Shaping a minibinder against a Methanomicrobiales DNA primase

The surface this binder covers on DNA primase from Methanomicrobiales is long and largely hydrophobic. It runs along the target's first helix, crosses the following loop, and reaches an aromatic patch formed by another loop and a later helix. The binder, 89 residues in all, lays two helices across it. Every structure and every change in binding described here comes from calculation, not experiment.

Target sequence: MTEDPITRLHDLVRRYTTASVLPDIGSYRPITGQKPGQCIFRGCTEPIAWEDARGGNFLCEGHYLVMKQWFADARKGLMPGSAAALFSQDPESR

Starting binder: SLAKEKRALKLVQRGEKKILALFAEIEKRKEEFKTKAGRAMREGASEADVKRAISREYARFVKEADPILRKVQKTLDETTAEYNRILAQ

Predicted structure:
């Protein structure tokens, strides 16, 4: 019990805002076994590779990578002065 | 000393509760985004249409989350200031 409670609270907020606050593709997890299912994109017949953590929504590898890029592009386009822009920085680029 | 530390701890606990409630509001909006993005993926006529719909929903999420994040920062700042004031007595 050596960490100051206010420091722990600041760390809580920082962790949430740098890793969790914005929707991203990180809520999809790799499928680790065989599962029946189809990529959620209409008409896609590629094998499923990723599953939404809530279950039932699948992506093939190709559409997963496309969405990952779309979210990265959207983060870069956030308007200056927005609180979300301050918290949208990619943790890896820090 | 001990009485001050107990008051300061309770203050931080109250601030944390408020902040966690604000995080829950953001998480609700994330779930709404995921639902709408999933619908767009299932119903879109083309990848371009899906991309546009998802971009629109992402922008909506950011617009709605912005004031909530400002409240998080304000609550953190106010809690920090009062915490320091109590311990400086």
């Amino acid at each position: 019990m050596t960490e100051d409670p206010i420091t722990r609270l600041h760390d809580l907020v920082r962790r949430y805002t740098t890793a969790s606050v914005l929707p991203d593709i990180g809520s999809y997890r790799p499928i680790t076994g065989q599962k029946p299912g189809q990529c959620i994109f209409r008409g896609c017949t590629e094998p499923i590779a990723w599953e939404d953590a809530r279950g039932g929504n699948f992506l093939c590898e190709g559409h997963y990578l496309v969405m990952k890029q779309w979210f990265a592009d959207a983060r870069k386009g956030l308007m200056p002065g927005s609180a979300a822009a301050l918290f949208s920085q990619d943790p890896e680029s820090r | 000393s001990l009485a001050k530390e107990k008051r300061a701890l309770k203050l931080v606990q109250r601030g944390e509760k408020k902040i966690l409630a604000l995080f829950a509001e953001i998480e609700k909006r994330k779930e709404e985004f995921k639902t709408k993005a999933g619908r767009a993926m299932r119903e879109g006529a083309s990848e371009a249409d899906v991309k546009r719909a998802i971009s629109r929903e992402y922008a909506r999420f950011v617009k709605e989350a912005d004031p909530i994040l400002r409240k998080v920062q304000k609550t953190l700042d106010e809690t920090t200031a009062e915490y320091n004031r109590i311990l400086a007595q």

Mutations always refer to the binder. Each variant is built from the running best, initially the starting binder, and compared with it.

Problem: What does Q73F do in the binder's second helix?

Solution: The prediction is about level, so the starting binder stays. Glutamine only grazes target F87, while phenylalanine meets target V13, T17 and D90. Contacts with target I6, L78 and A83 are lost elsewhere, which may cancel the gain.

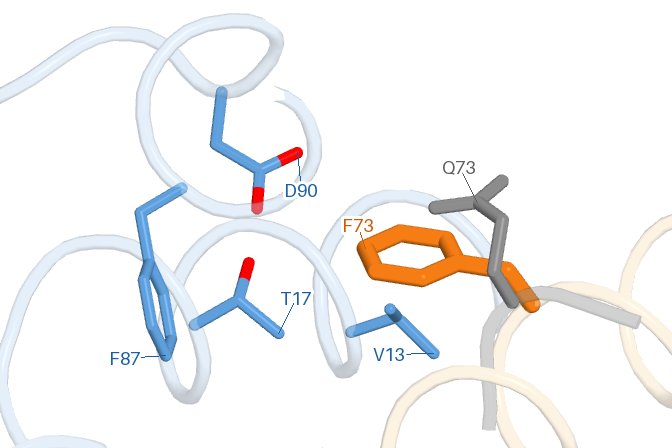
Q73F beside target V13, T17, F87 and D90, with the old side chain gray, the new one orange and target residues blue. Only one of the repeated predictions is pictured each time, with dashes for its possible hydrogen bonds; the text counts only contacts that most of the models share.

Problem: How does E47T, early in the second helix, fare?

Solution: It comes out ahead in the prediction and becomes the running best. Glutamate hydrogen-bonds to target H63, whereas threonine just brushes target F41, H63 and V66. Binder S55 and Y58 also gain contact with target W70. A small, uncharged residue may suit this mostly nonpolar corner better.

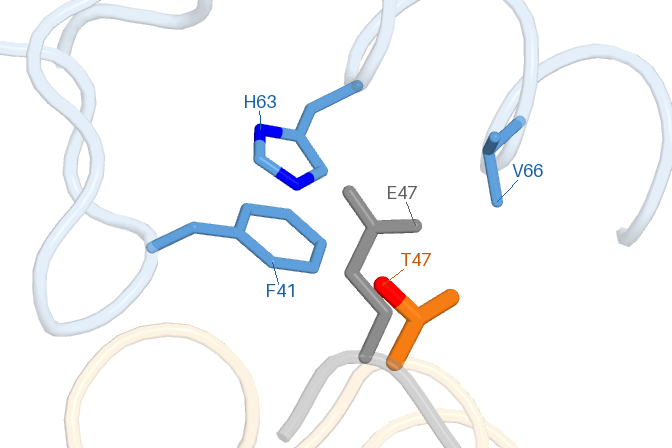
E47T near target F41, H63 and V66.

Problem: What follows from E16T in the first helix?

Solution: The calculation shows no preference, and the mutation is left out. Both side chains rest against target L9, suggesting that this contact does not need glutamate's charge.

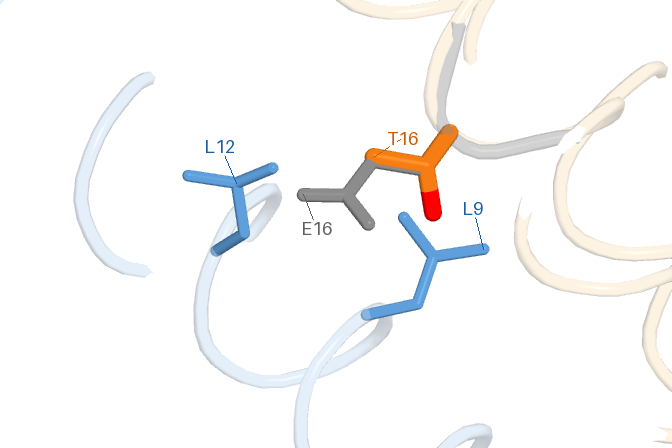
E16T with target L9 and L12.

Problem: How does K51L+I54M, in the second helix, compare?

Solution: The calculation favors the pair, and both are carried forward. Leucine keeps lysine's contact with target W70 and adds target V66. Methionine keeps isoleucine's contacts with target M67 and W70 and reaches target F71. Elsewhere, binder F33 meets target W70 and binder T47 hydrogen-bonds to target H63, though binder R42 loses its bond to target N57. Fuller coverage of the hydrophobic patch is a plausible cause, but neither mutation can be credited alone.

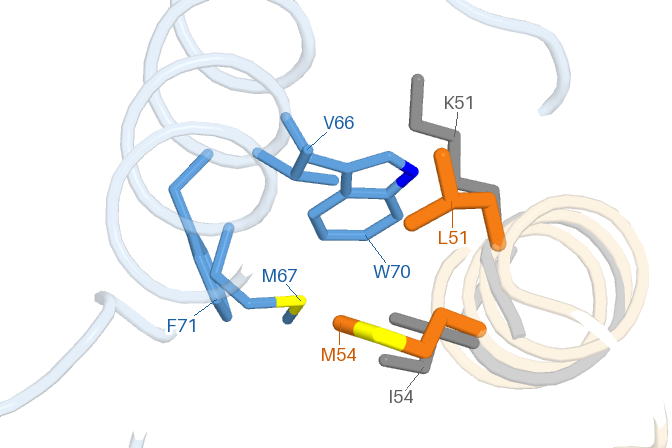
K51L+I54M facing target V66, M67, W70 and F71.

Problem: What happens with E16T+A65K, one mutation in each helix?

Solution: This variant roughly ties in the prediction, leaving the running best unchanged. Binder position 16 still touches target L9. Alanine at 65 skims target L86, while lysine lies against target V21 and L22, with no evident benefit.

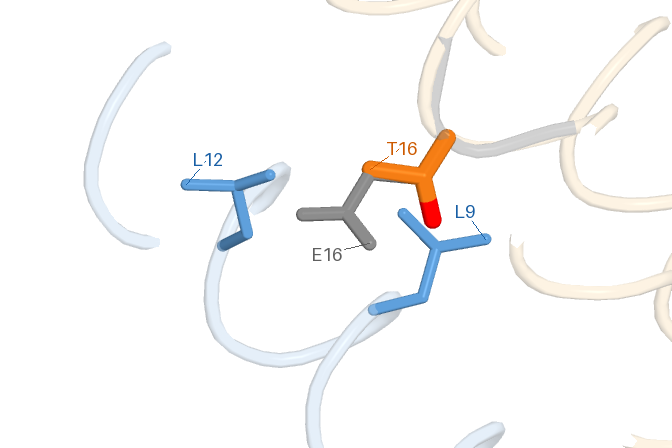
E16T alongside target L9 and L12.

Problem: What is the effect of F23W, midway along the first helix?

Solution: It comes out behind in the prediction and is dropped. Phenylalanine nestles among target L12, V13 and Y16, whereas tryptophan sits against target Y16, T17 and V21. Binder L20 gains contact with target Y16, but binder I26 loses target Y16 and V21, and binder E27 loses its hydrogen bond to that tyrosine. The larger ring seems to unsettle its neighbors.

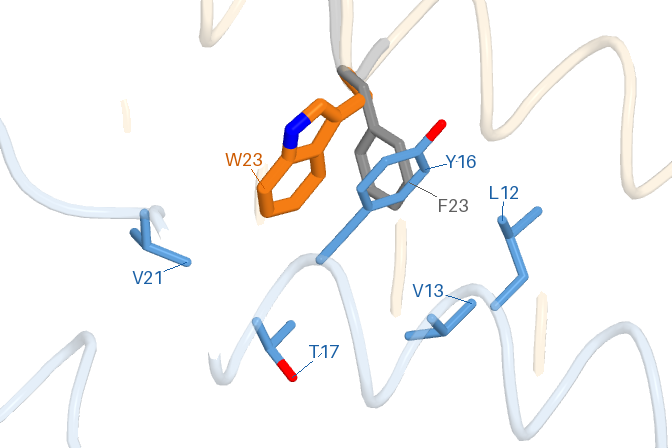
F23W among target L12, V13, Y16, T17 and V21.

Problem: How does K34Y+G38A+G44A, in the first helix and the loop after it, fare?

Solution: The trio is favored by the calculation and joins the running best. Lysine at 34 has no stable partner, while tyrosine lies against target P23 and hydrogen-bonds to the backbone of target D24. Positions 38 and 44 only skim target I40 and R42, respectively, before and after. Tyrosine offers the most visible explanation, though alanine at 38 may also steady the helix.

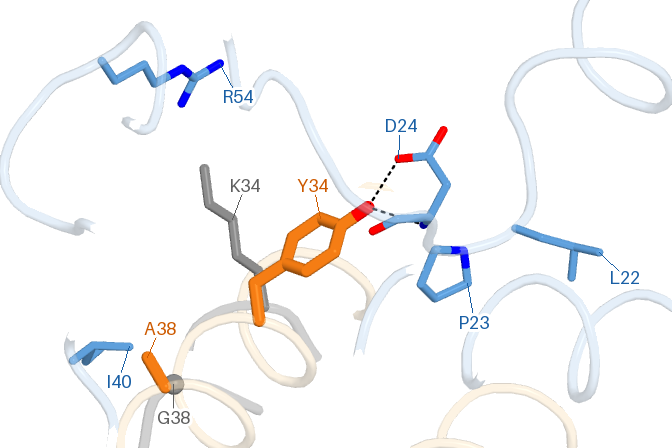
K34Y+G38A with target L22, P23, D24, I40 and R54.

Problem: What does M41V do near the end of the first helix?

Solution: It falls far behind in the prediction, so methionine stays. Methionine touches target I40, F41 and M67, and its backbone hydrogen-bonds to that of target R42. Valine retains only target I40 and F41, and new contacts elsewhere do not compensate. The short, branched side chain probably lacks the reach and may shift the backbone.

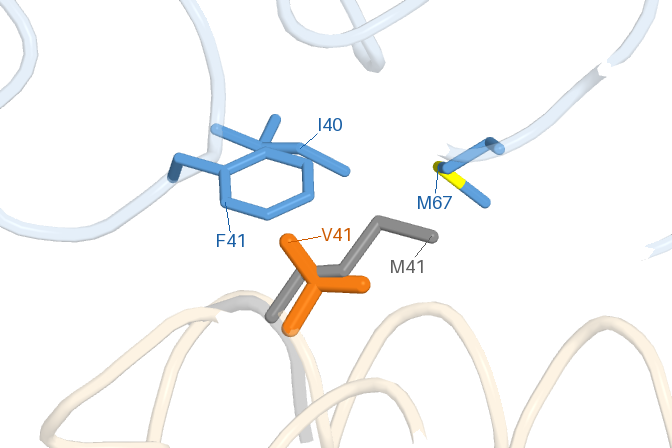
M41V beside target I40, F41 and M67.

Problem: Where does E43L+A45I+L76Y stand?

Solution: The calculation disfavors it, and it is set aside. Around the binder's loop, position 43 keeps its backbone hydrogen bond to target R42, and position 45 still only grazes that residue. In the second helix, tyrosine keeps leucine's contacts with target L9 and H10 but loses target V13, while binder T80 loses its hydrogen bond to target H10. Tyrosine may be too bulky here, although its effect is not isolated.

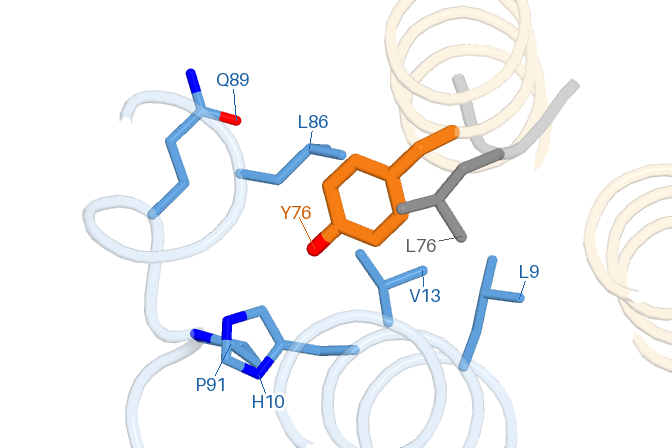
L76Y with target residues including L9, H10 and V13.

Problem: What comes of A44G+A48P+S55D, in the loop and second helix?

Solution: Predicted binding is about the same, and none is kept. Position 44 remains marginal to target R42, and position 48 has no stable target contact either way. Aspartate at 55 preserves serine's hydrogen bond to target W70.

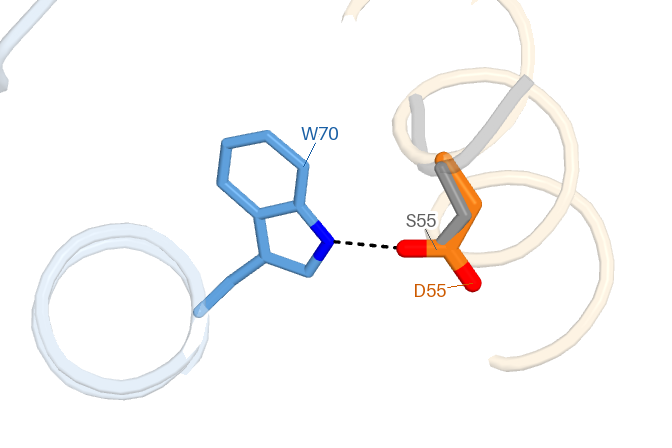
S55D next to target W70.

Problem: What does S55D do alone?

Solution: It draws about level in the calculation, so serine stays. Either side chain can accept a hydrogen bond from the ring NH of target W70, which may explain the tie. Binder Y83 gains contact with target P5 to no clear effect.

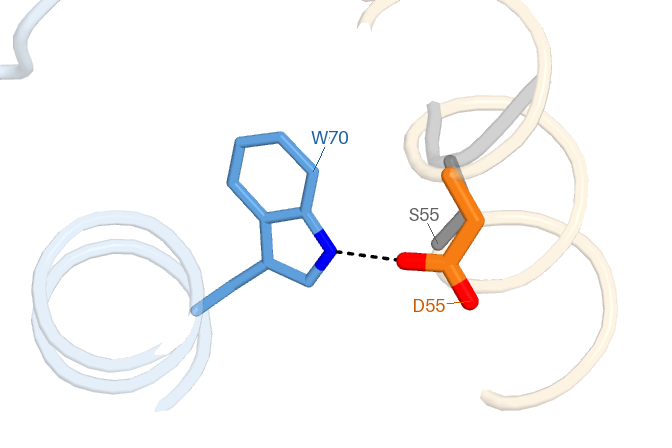
S55D and target W70.

Problem: How does Y58F+L76E+D77Y, all in the second helix, compare?

Solution: Neither design is clearly favored, and the running best holds. Phenylalanine at 58 keeps target P23, W70 and A74 but loses target L78. Glutamate at 76 gives up target L9, keeps target H10 and V13, and hydrogen-bonds to the histidine. Position 77 stays off the interface. Gains, including a salt bridge from binder E16 to target R8, may balance the losses.

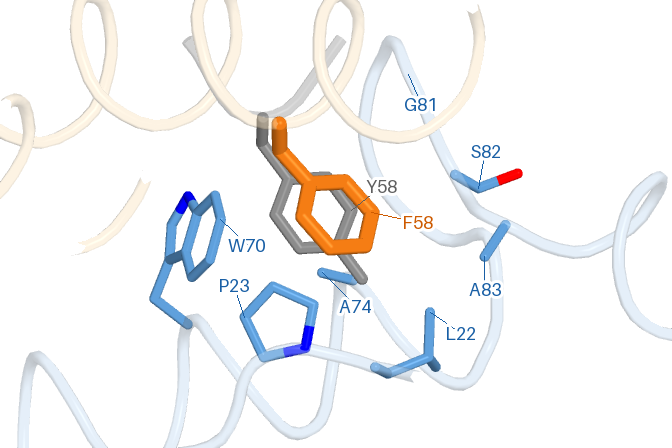
Y58F with target residues including P23, W70 and A74.

Problem: What happens when Y34K+A44G+L51K restores starting residues?

Solution: The variant comes out behind in the prediction and is discarded. Lysine at 34 loses tyrosine's contacts with target P23 and D24, and lysine at 51 keeps target W70 but loses target V66. Either loss could matter, while position 44 skims target R42 as before.

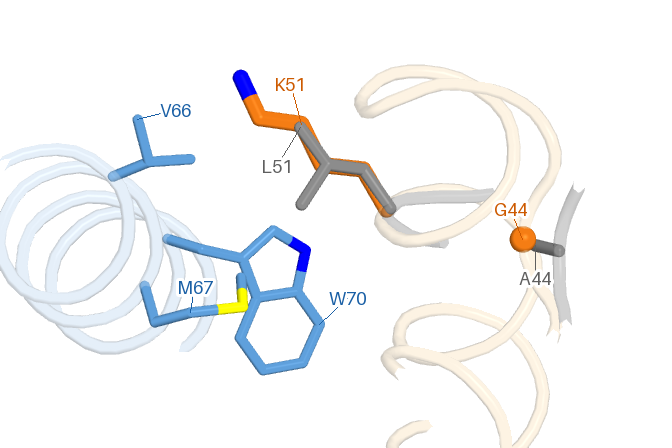
L51K+A44G, shown with target V66, M67 and W70.

Problem: How does Y34I+R42W+D77L fare?

Solution: It is disfavored by the calculation and not retained. Isoleucine at 34 only brushes target P23, D24 and R54, and cannot supply tyrosine's hydrogen bond. At binder position 42, late in the first helix, tryptophan keeps target I40 but loses arginine's hydrogen bond to target N57. Position 77 again has no stable partner, so the other mutations are the likelier causes.

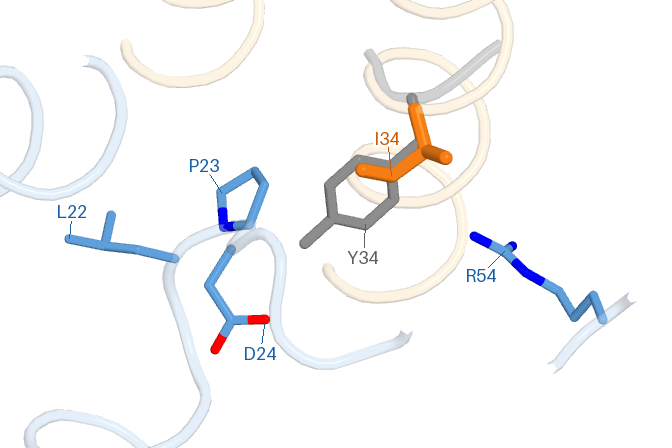
Y34I near target L22, P23, D24 and R54.

Problem: What is the effect of Y34K+A45W?

Solution: The prediction puts it behind, and the running best stands. In the loop, tryptophan leans on target R42, which alanine scarcely reaches. Lysine at 34, however, gives up target P23 and D24 and brings a positive charge near target R54. Lost contact and repulsion may outweigh anything tryptophan adds.

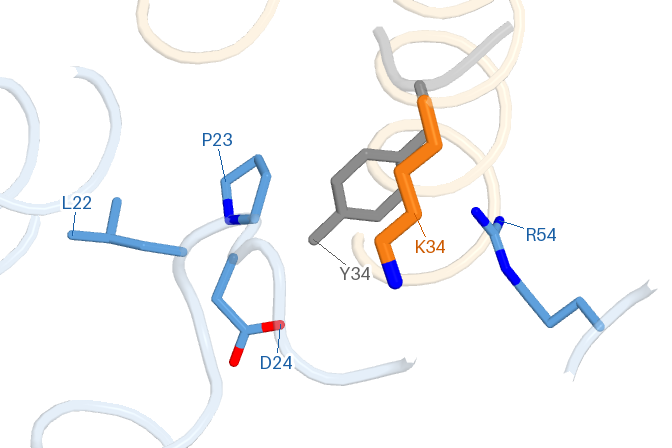
Y34K near target L22, P23, D24 and R54.

Problem: Where does E16T+A44G+V50A land?

Solution: It is about even in the prediction and is not adopted. Position 16 keeps target L9, position 44 still grazes target R42, and alanine at 50, in the second helix, touches target F41 as valine does. Binder M54 loses target F71 without an evident net cost.

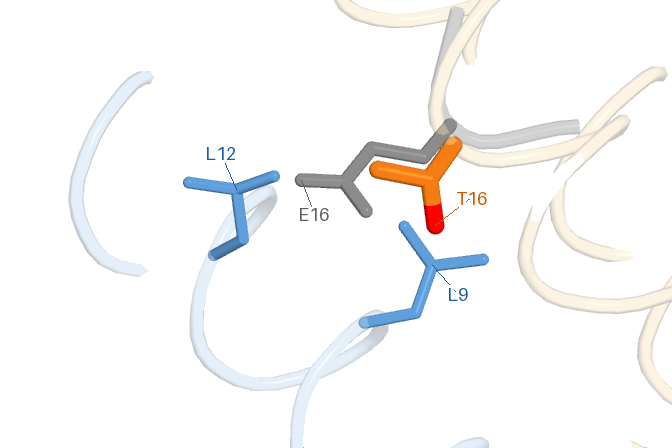
E16T beside target L9 and L12.

Problem: What does I26Y+F33W+A38W do along the first helix?

Solution: The calculation strongly disfavors it, and it is dropped. Tyrosine at 26 keeps target V21 and hydrogen-bonds to its backbone, but loses target Y16. Tryptophan at 33 keeps target W70 and F71 but loses target P23. Tryptophan at 38 meets target Y28, I40 and N57, where alanine only skims I40. Binder F23 also loses target L12, and binder K30 loses target V21 and P23. The combined bulk may push the helix out of place.

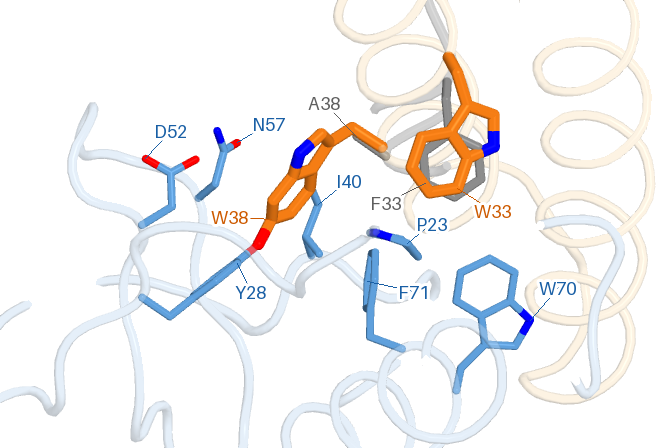
F33W+A38W with target residues including P23, Y28, I40, N57, W70 and F71.

The best design overall carries K34Y+G38A+G44A+E47T+K51L+I54M and comes out far ahead of the starting binder in the prediction.

Final binder: SLAKEKRALKLVQRGEKKILALFAEIEKRKEEFYTKAARAMREAASTADVLRAMSREYARFVKEADPILRKVQKTLDETTAEYNRILAQ

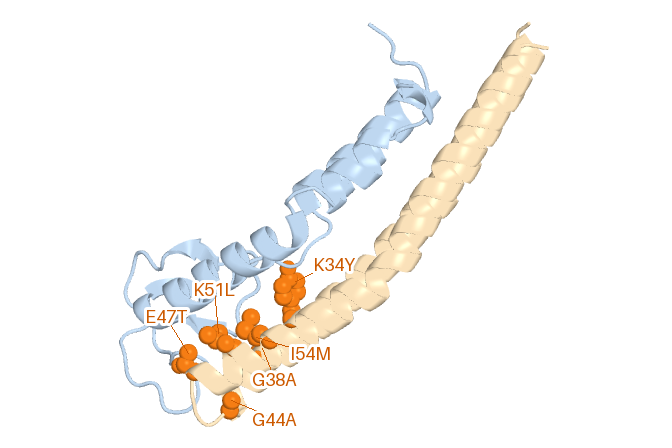
The whole final complex, with the target pale blue, the binder pale orange and side chains that differ from the start as orange spheres.

The predictions favor a closely fitted hydrophobic face with hydrogen bonds along its edges. Against the patch of target I40, F41, V66, M67, W70 and F71, the clearest single-mutation preferences are a long, flexible methionine over valine at binder position 41 and a small, neutral threonine over glutamate at 47. Binder L51 and M54 are favored as a pair. Target P23 is surrounded by the aromatic binder residues F33, Y34, Y58 and F61. Every variant that removes binder Y34 falls behind, suggesting a preference for a ring that can also hydrogen-bond, although that position never changes alone.

Along the target's first helix, binder F23, I26 and L76 supply nonpolar contact, while binder E27 and T80 hydrogen-bond to target Y16 and H10. Binder positions 16, 55 and 73 tolerate the alternatives tried. The predictions argue against shortening binder M41, enlarging binder F23 to tryptophan, or crowding positions 26, 33 and 38 with larger rings all at once. They favor added contact that leaves the fit of neighboring residues largely intact.